# Nanobody replacements against peptidyl-prolyl cis-trans isomerase C

Our target is peptidyl-prolyl cis-trans isomerase C, with this sequence: MANKVKASHILVDKHSQAEKIHDQVTKHNFSNLAKNFSTCPSRKKGGNLGEFGRGQMVKEFDKVVFAMEVGEISKPVKTKFGYHIIMRTK

We begin with this nanobody: EVQLQESGGGLVQAGGSLRLSCAASGSTFSSKDLGWYRQAPGKQREVVAVISDDGGTLYVDSVKGRFTISRDNAKNTVYLQMNSLKPEDTAVYYCNVGLLLGAVDGEWGKGTLVTVSS

Computed backbone of the complex, before any changes:
Amino acid sequence: MANKVKASHILVDKHSQAEKIHDQVTKHNFSNLAKNFSTCPSRKKGGNLGEFGRGQMVKEFDKVVFAMEVGEISKPVKTKFGYHIIMRTK
Amino acid sequence: EVQLQESGGGLVQAGGSLRLSCAASGSTFSSKDLGWYRQAPGKQREVVAVISDDGGTLYVDSVKGRFTISRDNAKNTVYLQMNSLKPEDTAVYYCNVGLLLGAVDGEWGKGTLVTVSS
Repeated sequence: MANKVKASHILVDKHSQAEKIHDQVTKHNFSNLAKNFSTCPSRKKGGNLGEFGRGQMVKEFDKVVFAMEVGEISKPVKTKFGYHIIMRTK
Repeated sequence: EVQLQESGGGLVQAGGSLRLSCAASGSTFSSKDLGWYRQAPGKQREVVAVISDDGGTLYVDSVKGRFTISRDNAKNTVYLQMNSLKPEDTAVYYCNVGLLLGAVDGEWGKGTLVTVSS
């Protein structure tokens, strides 16, 4: 059973922005969209958050990412930071 | 390996300001993402702000524009400048090593109490 995952994300302030990004995003352009649009410091690394375990991220992010398959890109996820598009990479 | 101690809390009237400090020991301070967290009475501890090792910042919506996290790697210190304080900011404030969207499991310090009177 996987105790840790790797993920990237794109964080934006508005739901409408997240929906537009979700409509355009692919595995291949994810990093570039993060660099151009994300409000998180991880944008400098294409949205890469590195490896983390259950319970380490904010609750709504944690719930979604640990249910994703490797290579999957999520629908917009609301947290207290804003709206996230998540890609699980391991 | 990293030990953190919070200070700077106190009683302040609504609209006032406080600056919290978090002093760290350990050779890896400059390579860590650090965060401020708070716990109001009867509520769960929540993230307030995070600062990455290269100085990038992230804030929860409820404090954007009012709070500023900063770091001074030469002094092994993280700060939280809190302006335009509201009664709902009343909590015990903690610093800890953090992932950008969360906190590392581990020990929490005593924190520093911030009370904002109306």

Residues are numbered sequentially along each chain, without an antibody numbering scheme. Every structure and outcome here is a computed prediction, and real binding may differ.

The site combines strand residues such as H9, L49 and H84, helix residues P41, S42, K44 and F61, and loops carrying C40, Q56 to V58, K80 and F81. The nanobody's CDR3 presents three leucines, L99 to L101, to this surface. In its CDR2, L58 rests against target C40 and F81, and D54 pairs with target K44. Its framework joins in too: V47 and V60 meet target F81, while E46 and K64 form salt bridges with target K80 and D13.

## Trial 1: D54->P and Y59->L

These two CDR2 replacements rank lower than the starting design. Binder D54 has a salt bridge to target K44, and Y59 just grazes target F81. Proline cannot supply that charge and also restricts the backbone. The variant has no reliable placement on the target, and we cannot tell which replacement is responsible.

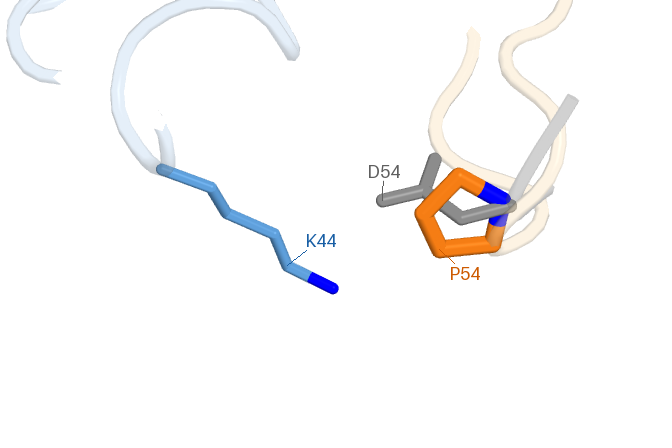
D54->P is shown near target K44, with the old side chain gray, the new one orange and target residues blue, as in all the close-ups. These views use one predicted model apiece and draw its polar contacts as dashes; the text follows the consensus of the predictions, so the two can differ.

## Trial 2: T57->S

T57->S, also in CDR2, is predicted to be harmful. The threonine only brushes target P41, yet without its methyl group the binder cannot be placed with confidence. So light a contact hardly explains this; perhaps the branched side chain helps hold the local backbone in shape.

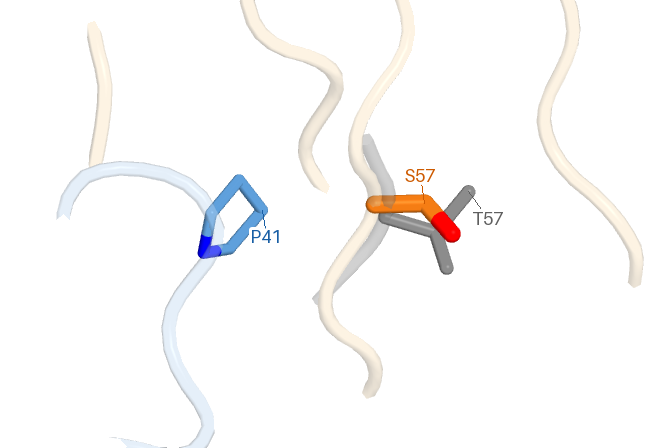
T57->S is shown with target P41.

## Trial 3: S52->W

With S52->W in CDR2, the design ranks lower. The small serine sits at the fringe of target P41, while the tryptophan variant finds no dependable binding arrangement. A large indole ring may need more room than this spot offers.

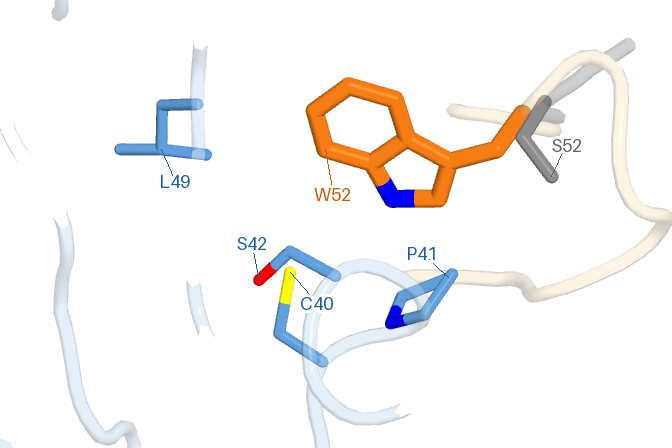
S52->W is laid onto the earlier design's pose, beside target C40, P41, S42 and L49.

## Trial 4: V104->G

V104->G in CDR3 ranks far higher and becomes the best design so far. Neither valine nor glycine keeps a steady contact with the target. Nearby, though, binder L100 gains packing against target P41, and binder L101 loses its contact with target M57. Glycine allows backbone angles that valine resists, so we might infer that the loop settles more comfortably.

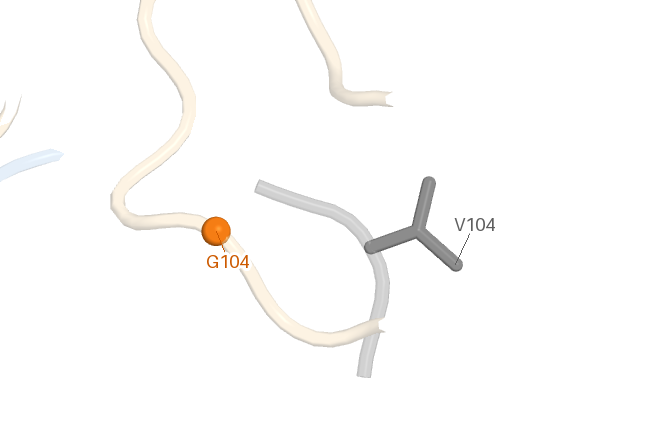
V104->G is shown with the old binder laid onto the new pose and no target residue close enough to draw.

## Trial 5: L101->Q

The CDR3 replacement L101->Q is predicted to be very harmful. This leucine nestles among target H9, L49, F61, F81 and H84, and its backbone hydrogen-bonds to that of target V58. With glutamine, no convincing complex emerges. Burying a polar amide among these largely nonpolar and aromatic groups probably costs water contacts that the pocket cannot repay.

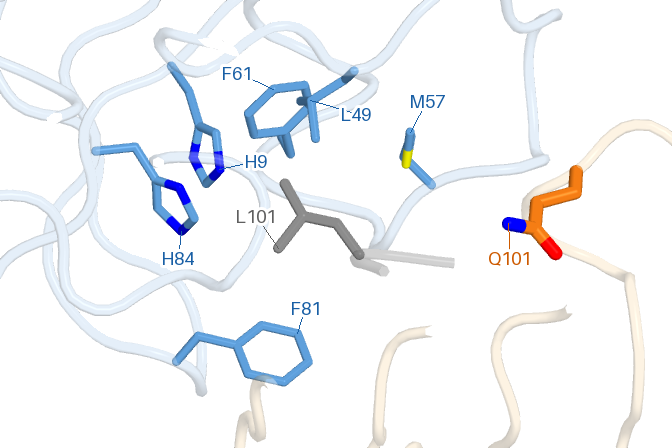
L101->Q is laid onto the earlier design's pose, among target H9, L49, M57, F61, F81 and H84.

## Trial 6: A103->L

A103->L in CDR3 is predicted to be helpful, and we carry it forward with G104. The alanine offers a backbone hydrogen bond to target Q56. Leucine keeps that bond and reaches target M57 and V58 as well. Covering two hydrophobic side chains without giving up the backbone link is a likely source of the gain.

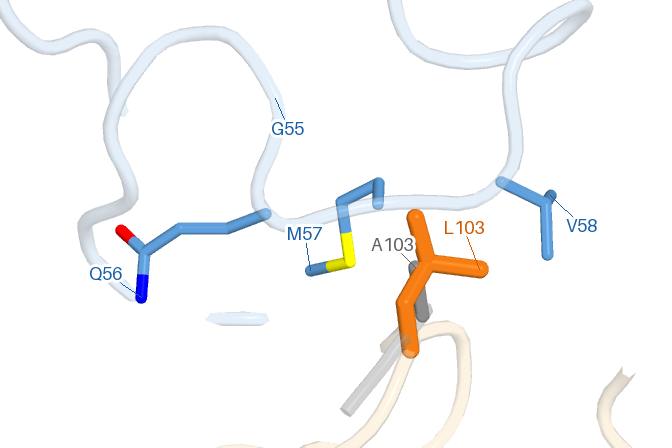
A103->L is shown against target G55, Q56, M57 and V58.

## Trial 7: S52->D

S52->D ranks far lower than the best design so far. Where the CDR2 serine hardly reaches target P41, aspartate packs against it and forms a salt bridge with target K44. Those added contacts do not explain the drop. Since tryptophan also loses here, the position may favor a small, neutral side chain.

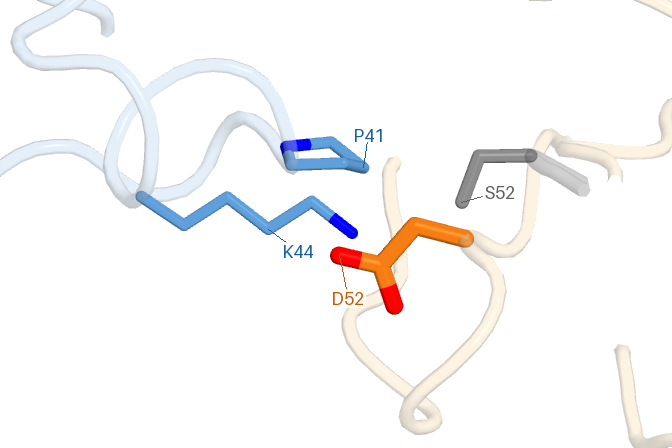
S52->D is shown with target P41 and K44.

## Trial 8: L101->F

For L101->F, the prediction is a much lower rank. The leucine now lies against target H9, F61, F81 and H84, and the phenylalanine variant has no trustworthy pose. Phenylalanine is hydrophobic too, but larger and flat. Taken with the glutamine result, this suggests that the pocket selects for shape as well as nonpolar character.

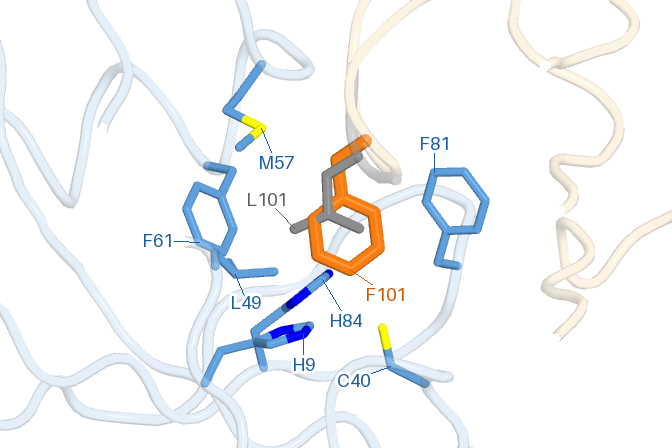
L101->F is shown among target H9, C40, L49, M57, F61, F81 and H84.

## Trial 9: S52->Q and D105->R

Together, S52->Q in CDR2 and D105->R in CDR3 are predicted to be strongly harmful. The original residues make only glancing contacts, with target P41 and Q56 respectively, and the variant's placement is uncertain. Glutamine fits the pattern of larger residues faring poorly at 52, but the charge reversal at 105 could also matter.

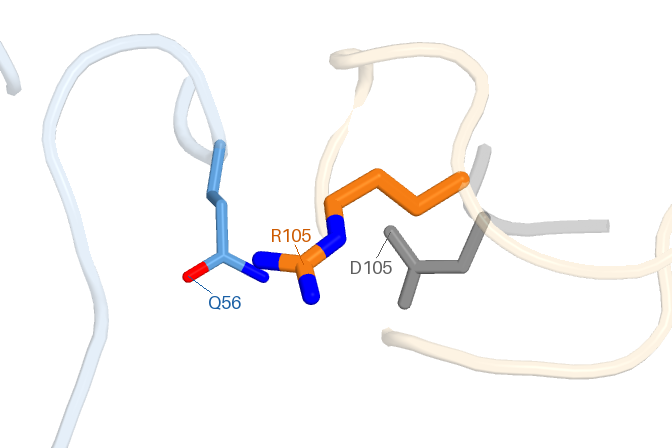
D105->R is laid onto the earlier design's pose, near target Q56.

## Trial 10: G56->V and L58->K

The CDR2 pair G56->V and L58->K ranks far lower. Binder G56 skims target P41, and L58 lies against target C40 and F81; afterwards, no reliable pose is found. Valine may strain or crowd the loop, and lysine brings charge to a hydrophobic contact. Either could account for the loss.

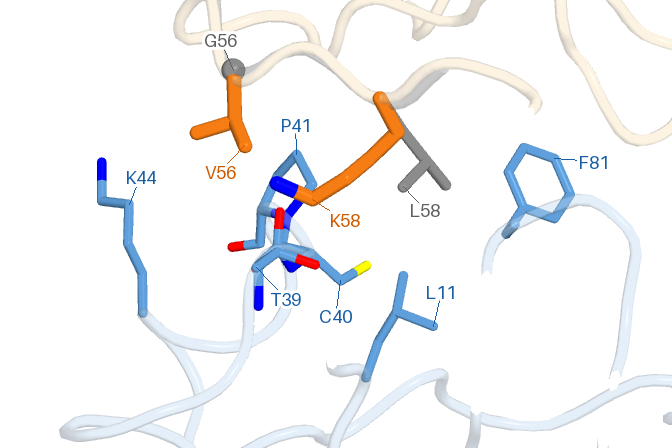
G56->V and L58->K are laid onto the earlier design's pose, near target L11, T39, C40, P41, K44 and F81.

## Trial 11: D53->S and G98->T

D53->S in CDR2 and G98->T in CDR3 are predicted to be very helpful as a pair, and both join G104 and L103 in the best design so far. Neither position steadily touches the target, before or after, so contacts offer no explanation. Removing a charge next to binder D54, or stiffening the base of CDR3, might favor the bound shape, but we cannot divide the credit.

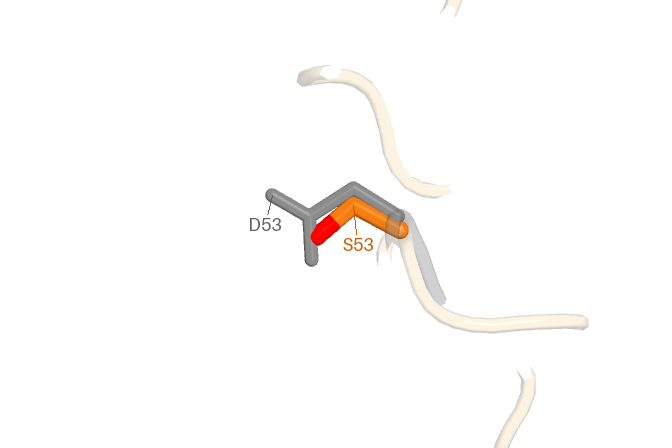
D53->S is shown with no target residue close enough to draw.

## Trial 12: Y59->F

Y59->F in CDR2 is predicted to be harmless, ranking about level with the best design so far. Both rings make the same faint contact with target F81, so the hydroxyl appears to contribute little. With nothing gained, the tyrosine stays.

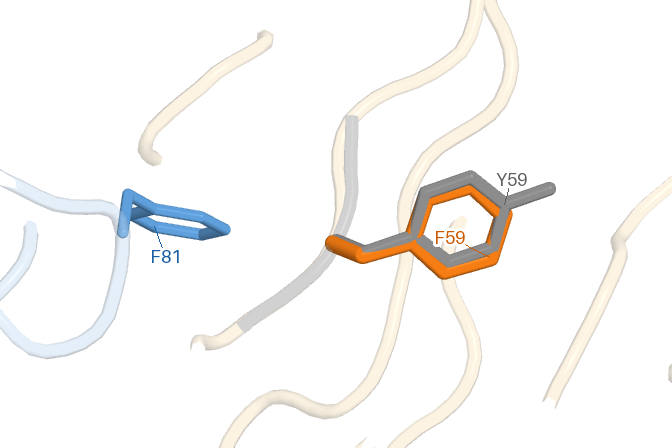
Y59->F is shown beside target F81.

## Trial 13: T57->W and L100->E

Combining T57->W in CDR2 with L100->E in CDR3 ranks far lower. Tryptophan, like threonine, only brushes target T39 and P41. At 100, leucine packs against target P41, S42 and L49; glutamate packs against C40, S42 and L49 and hydrogen-bonds to H9 and to both the side chain and backbone of S42.

Meanwhile binder S52 closes on target P41, and binder L99 loses target Q56. The new hydrogen bonds may not repay the cost of burying a charge, although the tryptophan could share the blame.

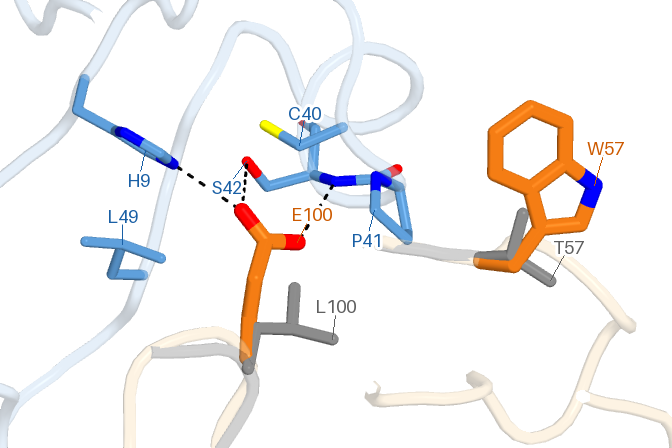
L100->E and T57->W are shown with target H9, C40, P41, S42 and L49.

## Trial 14: L58->G and L101->P

A steep fall in rank follows L58->G in CDR2 with L101->P in CDR3, and the complex cannot be modelled with confidence. Both leucines contact target F81, with L58 also covering C40 and L101 filling its pocket. Glycine removes one side chain outright. Proline reshapes the other and lacks a backbone NH, which could disturb the hydrogen bond to target V58. Their separate effects are unknown.

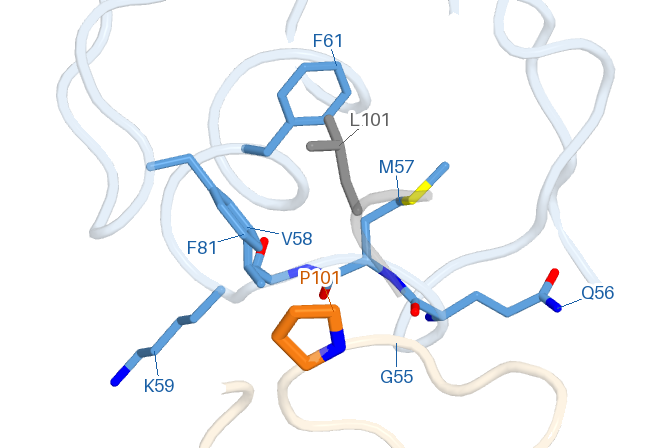
L101->P is laid onto the earlier design's pose, near target G55 to K59, F61 and F81.

## Trial 15: L99->I

L99->I in CDR3 leaves the rank essentially unchanged, and we keep the leucine. Both isomers rest against target Q56 and M57. This patch seems to accept a hydrophobic side chain of this size with either branching pattern.

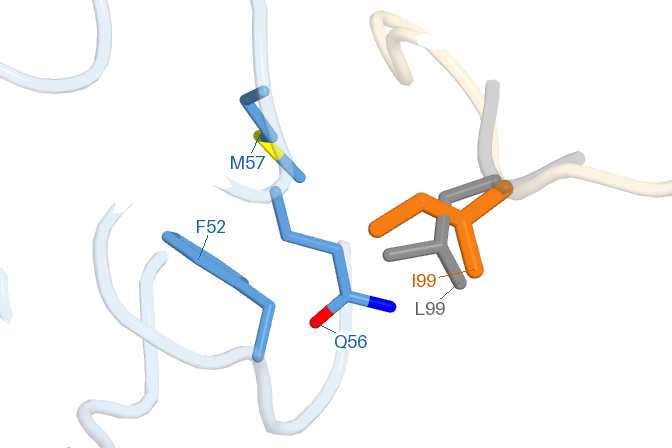
L99->I is shown with target F52, Q56 and M57.

## Trial 16: G102->K

G102->K in CDR3 is predicted to do substantial harm. The glycine lies lightly against target Q56 and M57. Lysine packs against Q56, but binder L99 loses both Q56 and M57, while binder L58 picks up target L11. The long side chain appears to gain its contact by displacing a useful neighbor.

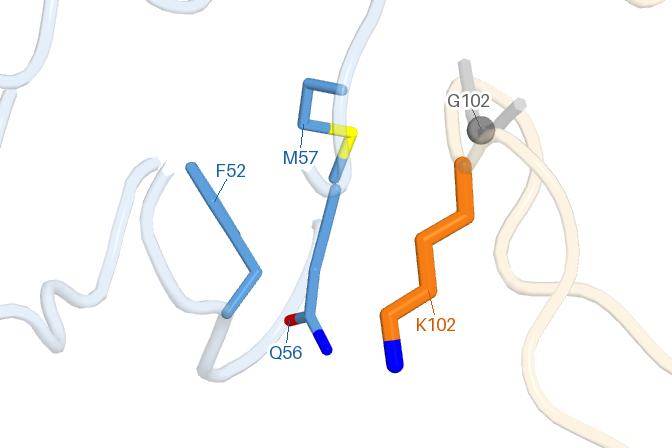
G102->K is shown with target F52, Q56 and M57.

## Trial 17: G102->D

G102->D ranks far lower as well. In place of glycine's light touch on target Q56 and M57, we get no credible pose. Since both positive and negative side chains lose, the likelier requirement is glycine's small size or backbone freedom, though no neutral replacement tests this.

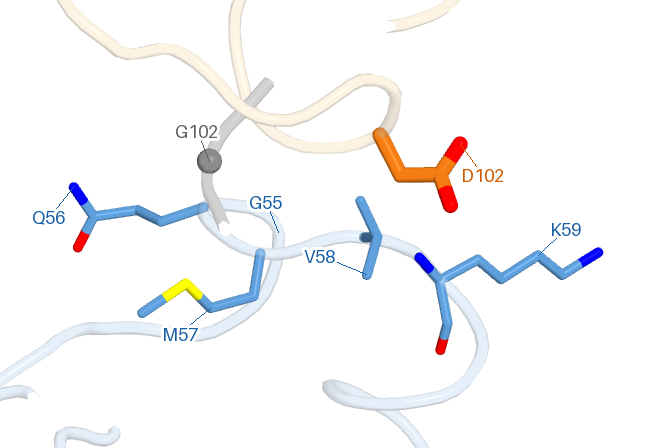
G102->D is laid onto the earlier design's pose, near target G55 to K59.

## Trial 18: G56->D

The design with G56->D in CDR2 ranks lower. Glycine only skirts target P41, whereas aspartate packs against it and forms salt bridges with target R43 and K44. Binder L58 also gains P41. The richer contacts do not account for the result; the loop may depend on glycine's flexibility.

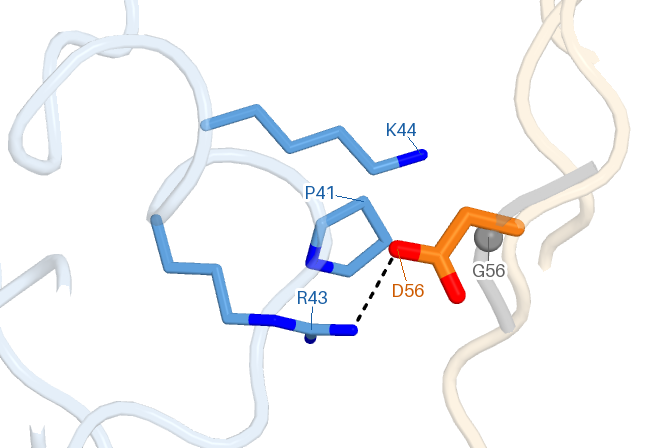
G56->D is shown with target P41, R43 and K44.

## The best design overall

The design from trial 11 is the best overall. It carries D53->S, G98->T, A103->L and V104->G, ranks far higher than the start, and has a confidently predicted interface.

Its sequence is: EVQLQESGGGLVQAGGSLRLSCAASGSTFSSKDLGWYRQAPGKQREVVAVISSDGGTLYVDSVKGRFTISRDNAKNTVYLQMNSLKPEDTAVYYCNVTLLLGLGDGEWGKGTLVTVSS

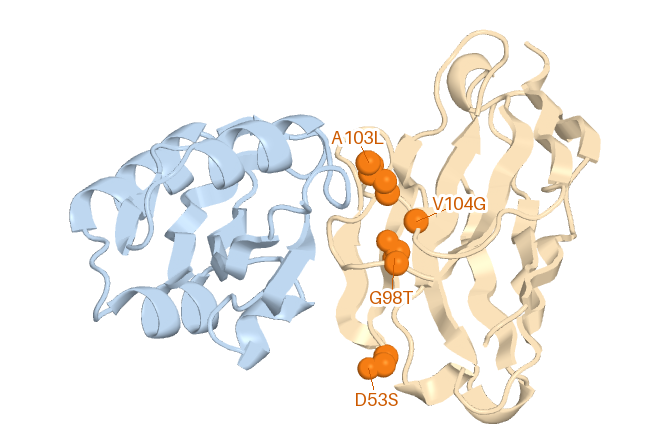
The whole final complex has the target pale blue, the binder pale orange and the side chains that differ from the start as orange spheres.

## What this target wants

The predictions favor a hydrophobic CDR3 with a particular shape. Binder position 101 prefers leucine among target H9, F61, F81 and H84, with its backbone bonded to V58. L100 covers target P41, S42 and L49, leucine or isoleucine at 99 meets Q56 and M57, and leucine at 103 adds packing on the Q56 to V58 loop. Glycine is favored at 102 and 104, as is the combination of S53 and T98 away from direct contact.

Around this core, the modelled binder surrounds target F81 with V47, L58 and V60. Its D54, E46, D61 and K64 pair with target K44, K80, K78 and D13 respectively, although none of these supporting residues is tested alone. In CDR2, the predictions favor keeping S52, G56 and T57, with either tyrosine or phenylalanine at 59.

They argue against a polar or bulkier residue at 101, charged side chains at 102, and enlarging 52 or 56, even when an aspartate there gains a salt bridge. Against this target, well-fitted hydrophobic side chains and a loop able to position them are expected to matter more than extra polar contacts.